The antibody covers a largely helical surface of the competence protein ComFB, where acidic side chains surround a small nonpolar patch and a few basic residues sit at the edge.

Target sequence: MKSKLHNYIEDLIWEHIEEELKLWKDICICDQCRLNIAAHVLNHTKPRYYATQNGYSHYVHDSQSGEQLVADVTLGITAAIRVVAKSPNHDSTLGSE

Starting Fv: VH: DVKLVESGGGLVKLGGSLKLSCAASGFTFSSYYMSWVRQTPEKRLELVATIGRLGDFSYHPDTMKGRFTISRDNAKNTLYLQMSSLKSEDTALYYCARLSDSAFGGMGYWGQGTTLTVSS VL: DVVMTQTPLSLPVSLGDPASISCRSSQSVDPSRPNSRLHWYLQKPGQSPKLLIYKTSNRASGVPDKFSGSGSGTDFTLKISRVEAEDQGVYFCSQYYSPRTTFGGGTKLEIK

In silico complex, binder last:
């Protein structure tokens, strides 16, 4: 198997970040800001690593953990957007508004 | 046994500040998301803020415009709401609520509330 | 911004009759997603709100089976099969879309 080490929190970030960004007005949504948001969430959330389909299935199908992890990530994305949008070193796209 | 007791409400002048507290007991406080919800004189319910289990992530609706800060002290089993730049529309009954495990996003337990009155 | 519209705003009901309360959301609820849920609360006179129905149709602990919830998408209904005096109060629908919670305007149920 071509298994690689994965973090389920990162999977959830990419699954949910675009939906959240659509709800925000007048912020930079460039690729670097997306990465900065993702990095902020990853650095403030306990990682959930897996390297097999069984490990992945554990996170997806554990209803109690799964709902909590999605809530952690969606809350984290919202908080991270506020931090990144207030950065004094905005990406060039914020300067070109 | 879950018990939430709000305190710190009162009469405050326009532009003033106030910090609300919610004492929690009967459960492992650090395991639960907590929210502040207010009920206006017109009886509408509005989310004021939500905070994650460790207190490092929080959410405020845009209508609060950063005037309110939710925080928690897990060692003291206490939830806080720091309010500043108070306006007349902030007059309300403020509830502390615990989000439910099985009804995630549902507020399964509510305190009795503490009243904030903002006067000119 | 999510808008939750409840109808009716006031619901006078004869003792023992059924009651039905509607809730419409401007944002669809997707039950396959754990961050998207529809809940109902009851606030009896002089009391704090209490969770009544969660995830559209599940009764909270201690809630009698005369209460039932249904619906999908943007349209949801709470039914009470036989109204008693203790059922009086204001019923709120609510949408959870993590980390957001939005409440409807409420429906006041009274015995006439």
């Amino acid at each position: 198997m071509k298994s690689k080490l994965h973090n389920y929190i990162e999977d959830l970030i990419w699954e949910h970040i675009e939906e959240e960004l659509k709800l925000w007005k007048d912020i930079c949504i460039c690729d670097q800001c997306r990465l900065n948001i993702a990095a902020h969430v990853l650095n403030h959330t306990k990682p959930r690593y897996y390297a097999t389909q069984n490990g992945y299935s554990h996170y997806v199908h554990d209803s109690q953990s799964g709902e909590q992890l999605v809530a952690d990530v969606t809350l984290g994305i919202t908080a991270a957007i506020r931090v990144v949008a207030k950065s004094p070193n905005h990406d060039s796209t914020l300067g070109s508004e | 046994d879950v018990k939430l007791v709000e305190s710190g409400g009162g009469l405050v002048k326009l532009g003033g500040s106030l910090k609300l507290s919610c004492a929690a007991s009967g459960f492992t406080f650090s395991s639960y998301y907590m929210s502040w919800v207010r009920q206006t004189p017109e009886k509408r319910l509005e989310l004021v803020a939500t905070i994650g289990r460790l207190g490092d992530f929080s959410y405020h609706p845009d209508t609060m415009k950063g005037r309110f800060t939710i925080s928690r002290d897990n060692a003291k089993n206490t939830l806080y709401l720091q309010m500043s730049s108070l306006k007349s529309e902030d007059t309300a009954l403020y509830y502390c609520a615990r989000l439910s495990d099985s009804a995630f996003g549902g507020m399964g337990y509510w305190g009795q509330g503490t009243t904030l009155t903002v006067s000119s | 911004d999510v808008v939750m519209t409840q109808t009716p705003l006031s619901l006078p009901v004869s003792l023992g009759d059924p009651a039905s309360i509607s809730c419409r959301s401007s944002q669809s609820v997707d039950p396959s997603r754990p961050n998207s849920r529809l809940h109902w609360y009851l606030q009896k006179p002089g009391q704090s709100p209490k969770l009544l129905i969660y995830k559209t149709s599940n009764r909270a602990s201690g809630v009698p089976d005369k209460f039932s919830g249904s619906g999908s998408g943007t349209d949801f209904t709470l039914k009470i099969s036989r109204v008693e005096a203790e059922d009086q109060g204001v019923y709120f629908c609510s949408q959870y879309y993590s980390p957001r919670t939005t409440f409807g305007g409420g429906t006041k149920l009274e015995i006439k």

H: and L: mark the antibody's heavy and light chains, and unprefixed residues belong to the target. Numbering runs sequentially along each chain. Nothing here is measured: the structures are computed, and each binding change reflects how a prediction model rates that variant's interface.

At the start, the heavy chain covers Leu75, Ala79 and Asp72, while the light chain brings basic residues to Glu19, Glu20 and Glu67. Each trial modifies the template, meaning the best design so far.

## Trial 1

H:G52I/L:Y97W is predicted to diminish binding sharply. In the template, H:Gly52 in CDR-H2 grazes Leu75, and L:Tyr97 in CDR-L3 hydrogen-bonds to Glu19. Both replacements add bulk and may crowd the interface, but the variant has no reliable pose to confirm this.

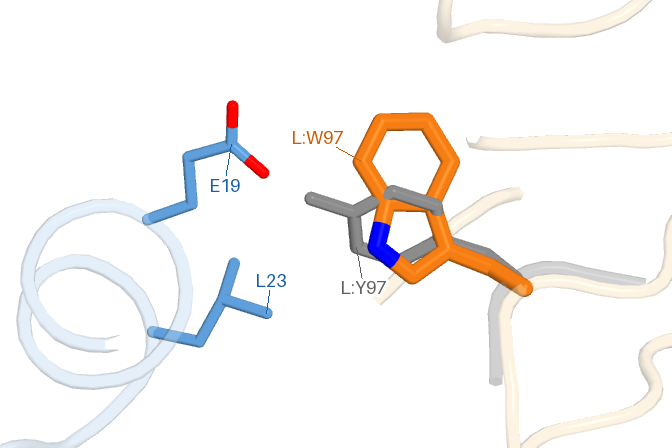
L:Y97W near Glu19 and Leu23, overlaid on the template pose, with the old side chain gray, the new one orange and target residues blue. Here and below, any dashes link polar atoms that lie close in one sampled model; the discussion ignores those that don't recur across predictions.

## Trial 2

L:P99Q is a far poorer predicted binder. The CDR-L3 proline rests on Leu75 and Thr78, and without it the model cannot place the antibody confidently. A flexible, polar glutamine probably sacrifices both nonpolar packing and the ring's restraint on the loop.

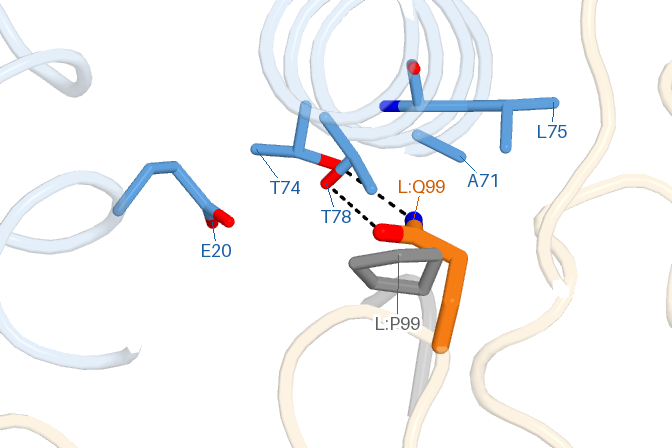
L:P99Q with Thr74, Leu75 and Thr78.

## Trial 3

With L:N35A/L:R100L, predicted affinity is much lower. L:Asn35 in CDR-L1 lies against Val70, and L:Arg100 in CDR-L3 forms a salt bridge with Glu20. Alanine shortens the first side chain and leucine removes the second's charge. Either could matter, and no dependable pose emerges.

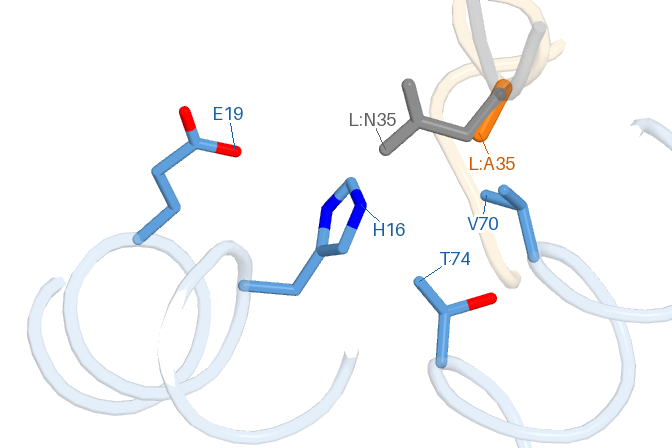
L:N35A near Val70 and Thr74, overlaid on the template pose.

## Trial 4

L:P99S/L:R100K makes the modelled interaction much weaker, leaving the pose uncertain. Lysine retains a positive charge for Glu20, but serine gives up the ring that covers Leu75 and Thr78. Given trial 2, losing the proline may be explanation enough.

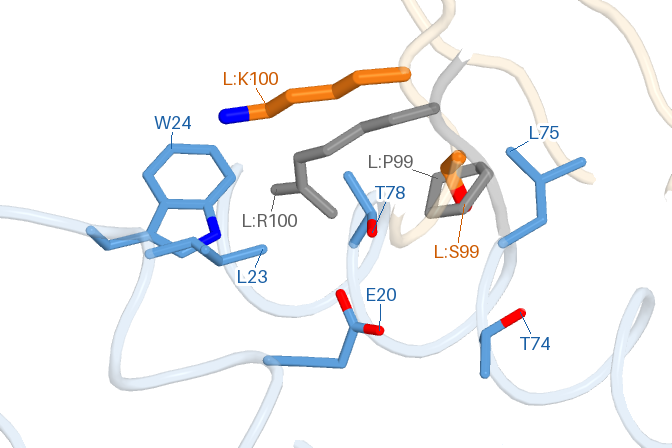
L:P99S/L:R100K with Glu20, Leu75 and Thr78.

## Trial 5

L:Y96R/L:Y97F is predicted to be very harmful. L:Tyr96 only brushes Ala71, so it may mainly support CDR-L3, while phenylalanine lacks the hydroxyl L:Tyr97 offers Glu19. With two mutations and no trustworthy pose, the cause stays open.

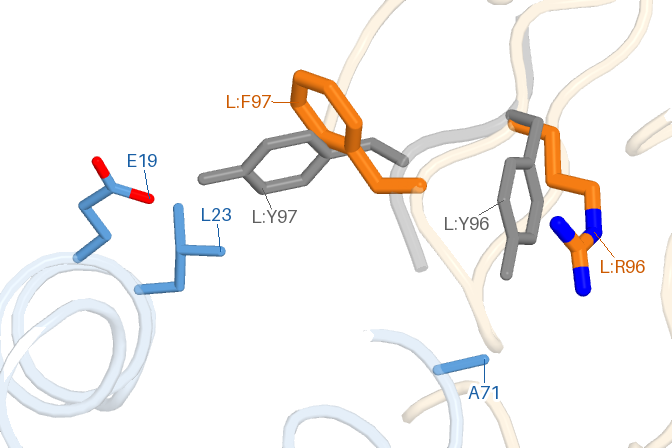
L:Y96R/L:Y97F near Glu19, Leu23 and Ala71, overlaid on the template pose.

## Trial 6

For H:S58F/L:P34F, predicted affinity is lower. H:Ser58 in CDR-H2 hardly meets Leu75 and Ala79, whereas phenylalanine lies against Arg82 and hydrogen-bonds to it through the backbone. In CDR-L1, L:Phe34 keeps the proline's contacts with Glu67 and Val70 and adds Ser63 and Gly66. These extra contacts do not explain the decline.

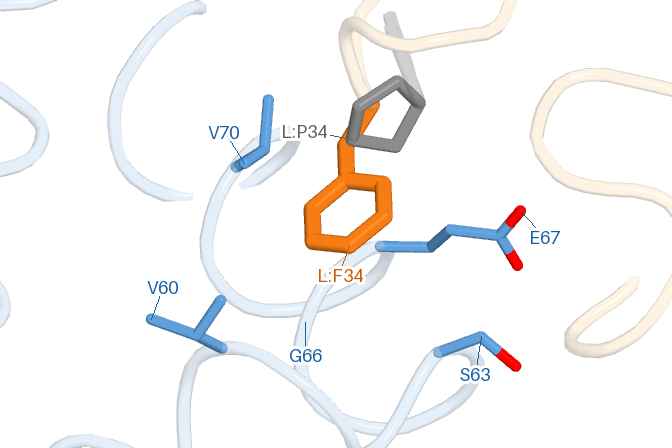
L:P34F with Ser63, Gly66, Glu67 and Val70.

## Trial 7

H:D56L/L:R33P is predicted to diminish binding greatly, and no convincing pose remains. H:Asp56 in CDR-H2 is only marginally in touch with His44. L:Arg33 has more to lose: a hydrogen bond to His16 and a salt bridge with Glu19. Proline can supply neither and may reshape CDR-L1, making it the likelier culprit.

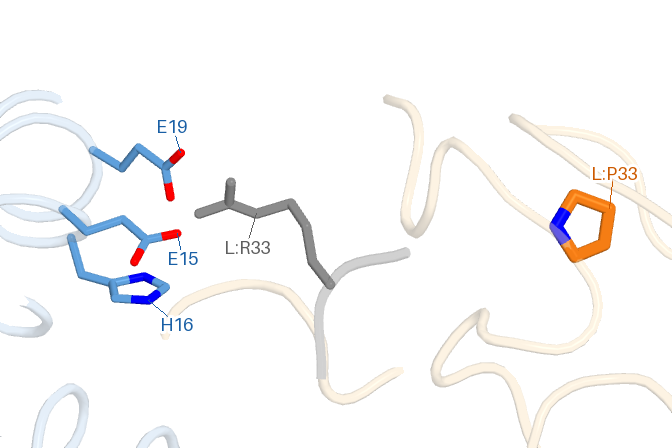
L:R33P near Glu15, His16 and Glu19, overlaid on the template pose.

## Trial 8

H:G52N/L:Y97N is a poorer predicted binder. H:Asn52 packs against Leu75, which glycine only grazes, while L:Asn97 loses the bond to Glu19 and finds no lasting partner. A polar amide beside leucine may be a poor return for that loss.

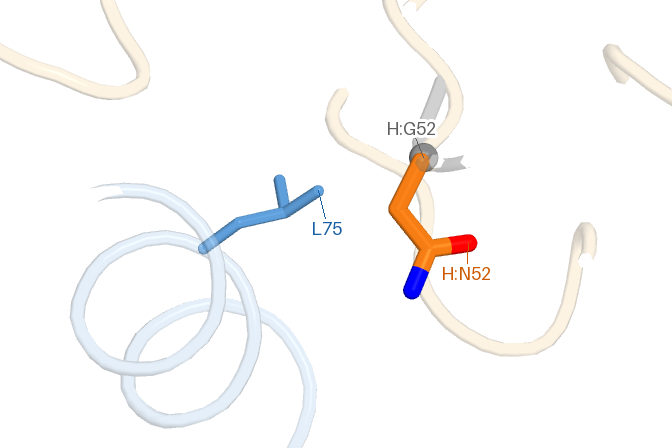
H:G52N beside Leu75.

## Trial 9

The modelled interaction gets much weaker with H:R53K/L:K55R. The original residues, in CDR-H2 and CDR-L2, form salt bridges with Asp72 and Glu67 respectively. Both charges survive, yet the pose becomes unreliable, suggesting that side-chain shape matters at one site or both.

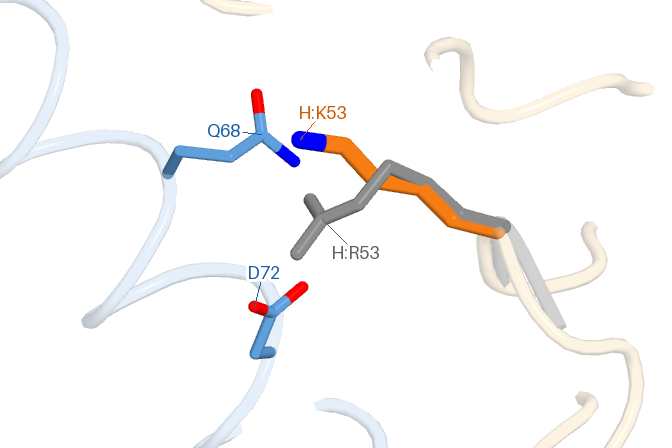
H:R53K with Gln68 and Asp72.

## Trial 10

H:S31D/H:F104N is predicted to boost binding and becomes the template. Position 31 in CDR-H1 has no persistent target contact either way. In CDR-H3, asparagine abandons the phenylalanine's packing on Glu67, Gln68 and Ala71.

Its neighbours engage instead: H:Asp101 meets Gln68, and H:Ser102 hydrogen-bonds to Asp72 and the Gln68 backbone. Meanwhile H:Tyr33 lets go of Ala71 and the Asp72 backbone. Removing the ring may let CDR-H3 settle against this polar stretch, though neither mutation is tested alone.

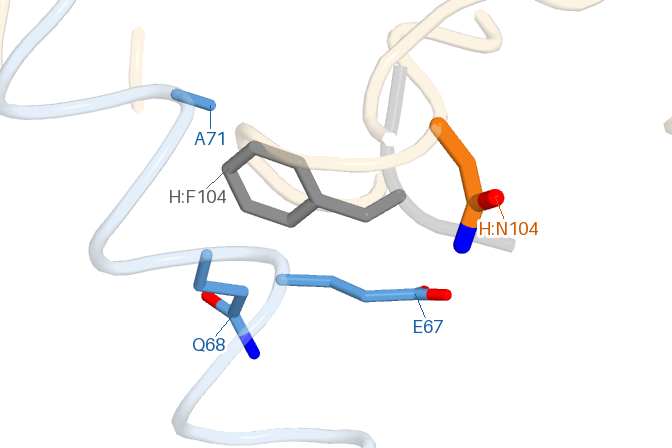
H:F104N with Glu67, Gln68 and Ala71.

## Trial 11

H:F57I/H:Y59D gives a far lower predicted affinity, with no credible pose. In CDR-H2, H:Phe57 spans His44, Leu75, Gly76 and Ala79, and H:Tyr59 covers Thr78. Replacing both rings, one with a charged group, probably dismantles much of the nonpolar packing.

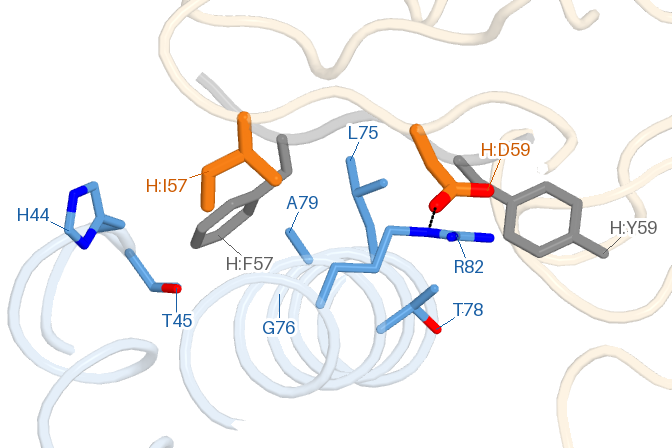
H:F57I/H:Y59D with His44, Leu75, Gly76, Thr78 and Ala79.

## Trial 12

H:D56V/L:Y97R is predicted to be helpful, and both mutations are carried forward. Valine packs on His44, which aspartate hardly reaches. L:Arg97 makes only glancing contact with Glu19, so the tyrosine's hydrogen bond appears dispensable. The gain could come from the new packing, from a charge shift that suits an acidic target, or both.

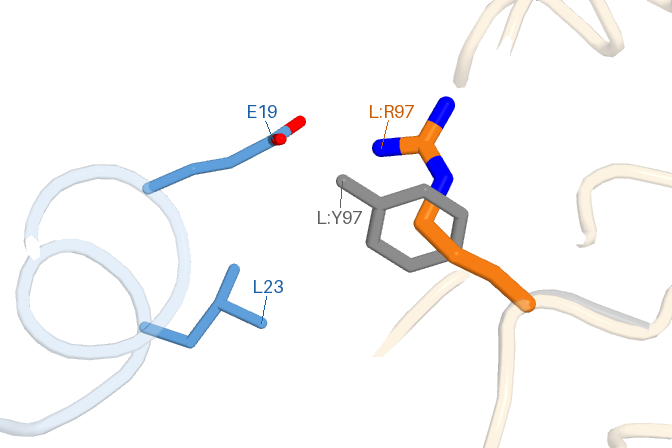
L:Y97R near Glu19 and Leu23.

## Trial 13

L:N35I is a better predicted binder and takes over as the template. The asparagine, by now against Ala71, gives way to an isoleucine resting on Glu67, whose side chain has a nonpolar stem.

Nearby, L:Arg33 trades its Glu19 salt bridge for one with Glu15, L:Arg97 pairs with Glu20, and L:Pro34 leaves Val70. The benefit may lie partly in repositioning the light-chain arginines.

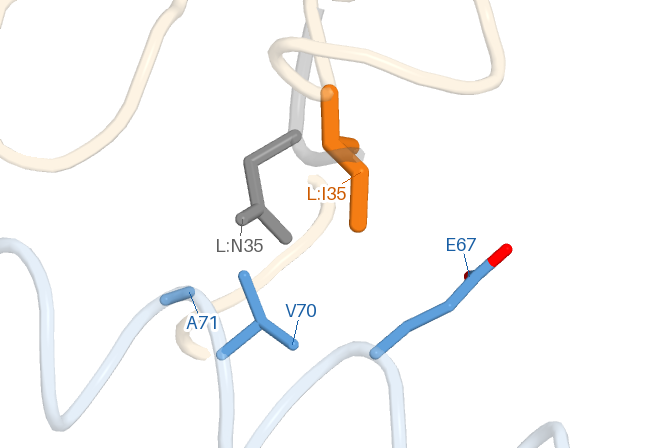
L:N35I with Glu67, Val70 and Ala71.

## Trial 14

L:I35V is predicted to be severely harmful. Just one carbon smaller, valine loses Glu67 and holds no other steady contact. L:Arg33 switches from Glu15 to Glu67, and the framework residue H:His60 loses a hydrogen bond to Arg82. Isoleucine's extra reach seems to support the wider arrangement in a way that nonpolar character alone cannot.

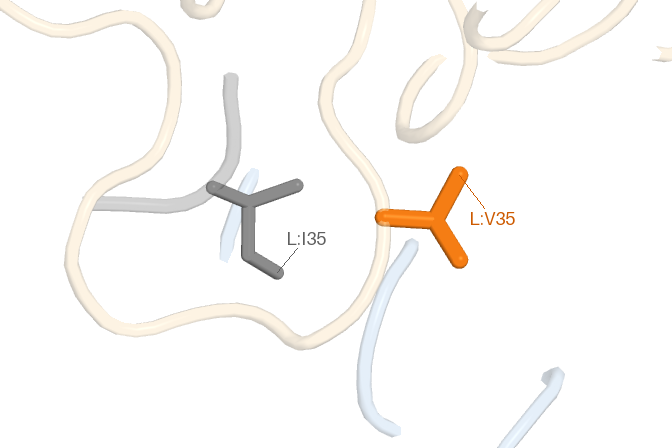
L:I35V, with the template overlaid on the variant's pose and no target residue close enough to draw.

## Trial 15

With H:F57Y/H:Y59D, the modelled interaction gets far weaker and the pose is unresolved. This time position 57 keeps a ring for the Leu75 patch, but aspartate again replaces the tyrosine covering Thr78. That shared mutation casts suspicion on H:Y59D without isolating it.

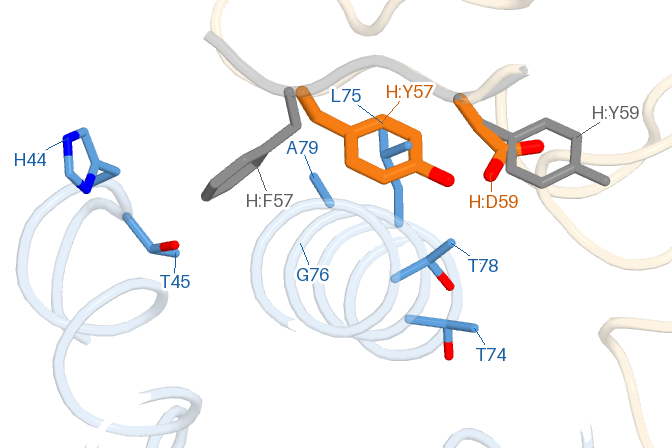
H:F57Y/H:Y59D near His44, Leu75, Thr78 and Ala79, overlaid on the template pose.

## Trial 16

H:V56H/H:S102N is predicted to diminish binding. Histidine still packs on His44. H:Asn102 contacts and hydrogen-bonds to Gln68, but loses serine's bonds to that residue's backbone and to Asp72. H:Arg53, H:Asp101 and H:Ala103 also release Gln68, while H:Tyr33 regains its early contacts. The larger amide plausibly unseats CDR-H3.

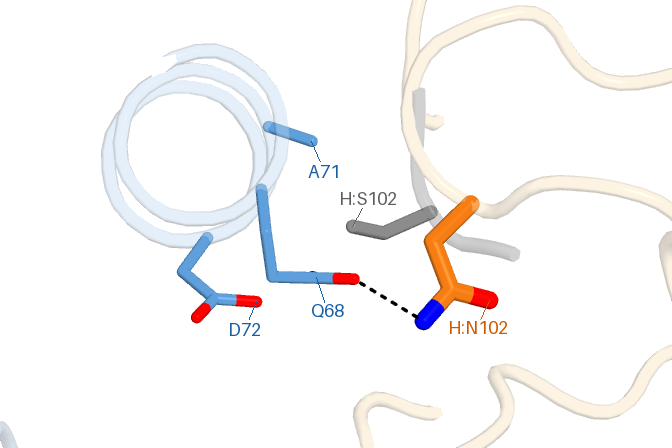
H:S102N with Gln68, Ala71 and Asp72.

## Trial 17

H:F57Y/L:R37G is a much poorer predicted binder. Tyrosine preserves the phenylalanine's packing and adds hydrogen bonds to His40. Glycine, however, erases the CDR-L1 salt bridge with Glu67. H:Asp101 and H:Ser102 also lose their holds on Gln68 and Asp72 as H:Tyr33 reverts. The missing arginine is a plausible cause, although both variants carrying H:Tyr57 fare badly.

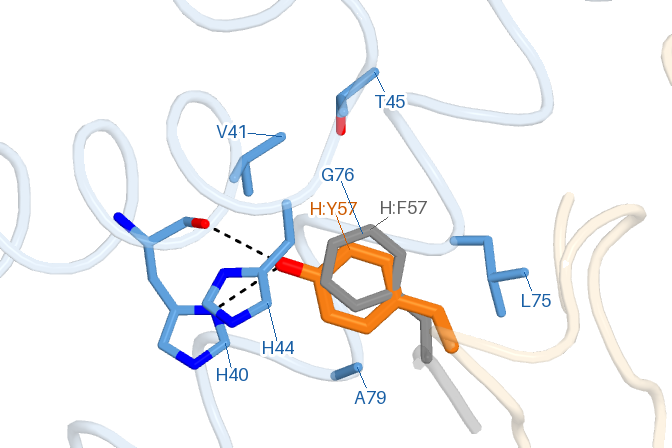
H:F57Y with His40, His44, Leu75 and Ala79.

## The resulting design

The best design comes from trial 13 and carries H:S31D/H:D56V/H:F104N/L:N35I/L:Y97R. It is a far better predicted binder than the start, with a confidently modelled interface.

Final Fv: VH: DVKLVESGGGLVKLGGSLKLSCAASGFTFSDYYMSWVRQTPEKRLELVATIGRLGVFSYHPDTMKGRFTISRDNAKNTLYLQMSSLKSEDTALYYCARLSDSANGGMGYWGQGTTLTVSS VL: DVVMTQTPLSLPVSLGDPASISCRSSQSVDPSRPISRLHWYLQKPGQSPKLLIYKTSNRASGVPDKFSGSGSGTDFTLKISRVEAEDQGVYFCSQYRSPRTTFGGGTKLEIK

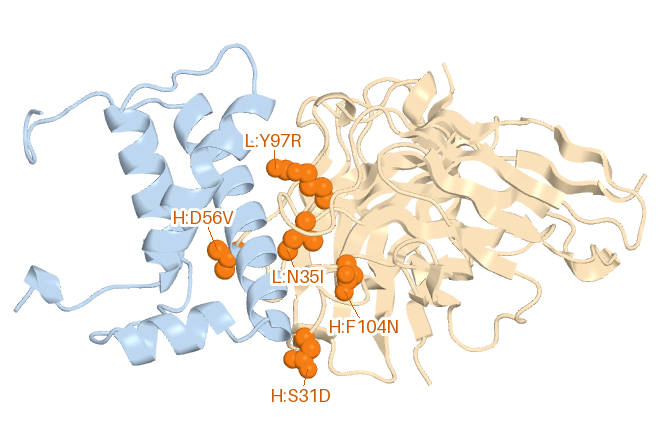
The final complex, with the target pale blue, the antibody pale orange and side chains that differ from the start as orange spheres.

## What the predictions favor

Over Leu75, Thr78 and Ala79, the predictions favor rings: H:Phe57, H:Tyr59 and L:Pro99, with H:Val56 alongside at His44. The acidic surroundings suit arginine, with L:Arg33 at Glu15, L:Arg97 and L:Arg100 at Glu20, L:Arg37 at Glu67 and H:Arg53 at Asp72. Gln68 and Asp72 suit a small hydrogen-bonding residue, H:Ser102, supported by H:Tyr33 at Asp72. At L:35, isoleucine is preferred to both asparagine and valine.

Single mutations give the clearest warnings: avoid replacing L:Pro99 with glutamine or shortening L:Ile35. Paired mutations argue more tentatively against aspartate at H:59, enlarging H:Gly52 or H:Ser102, removing the interface arginines, or treating lysine and arginine as interchangeable. On this surface, added contacts alone do not ensure higher predicted affinity.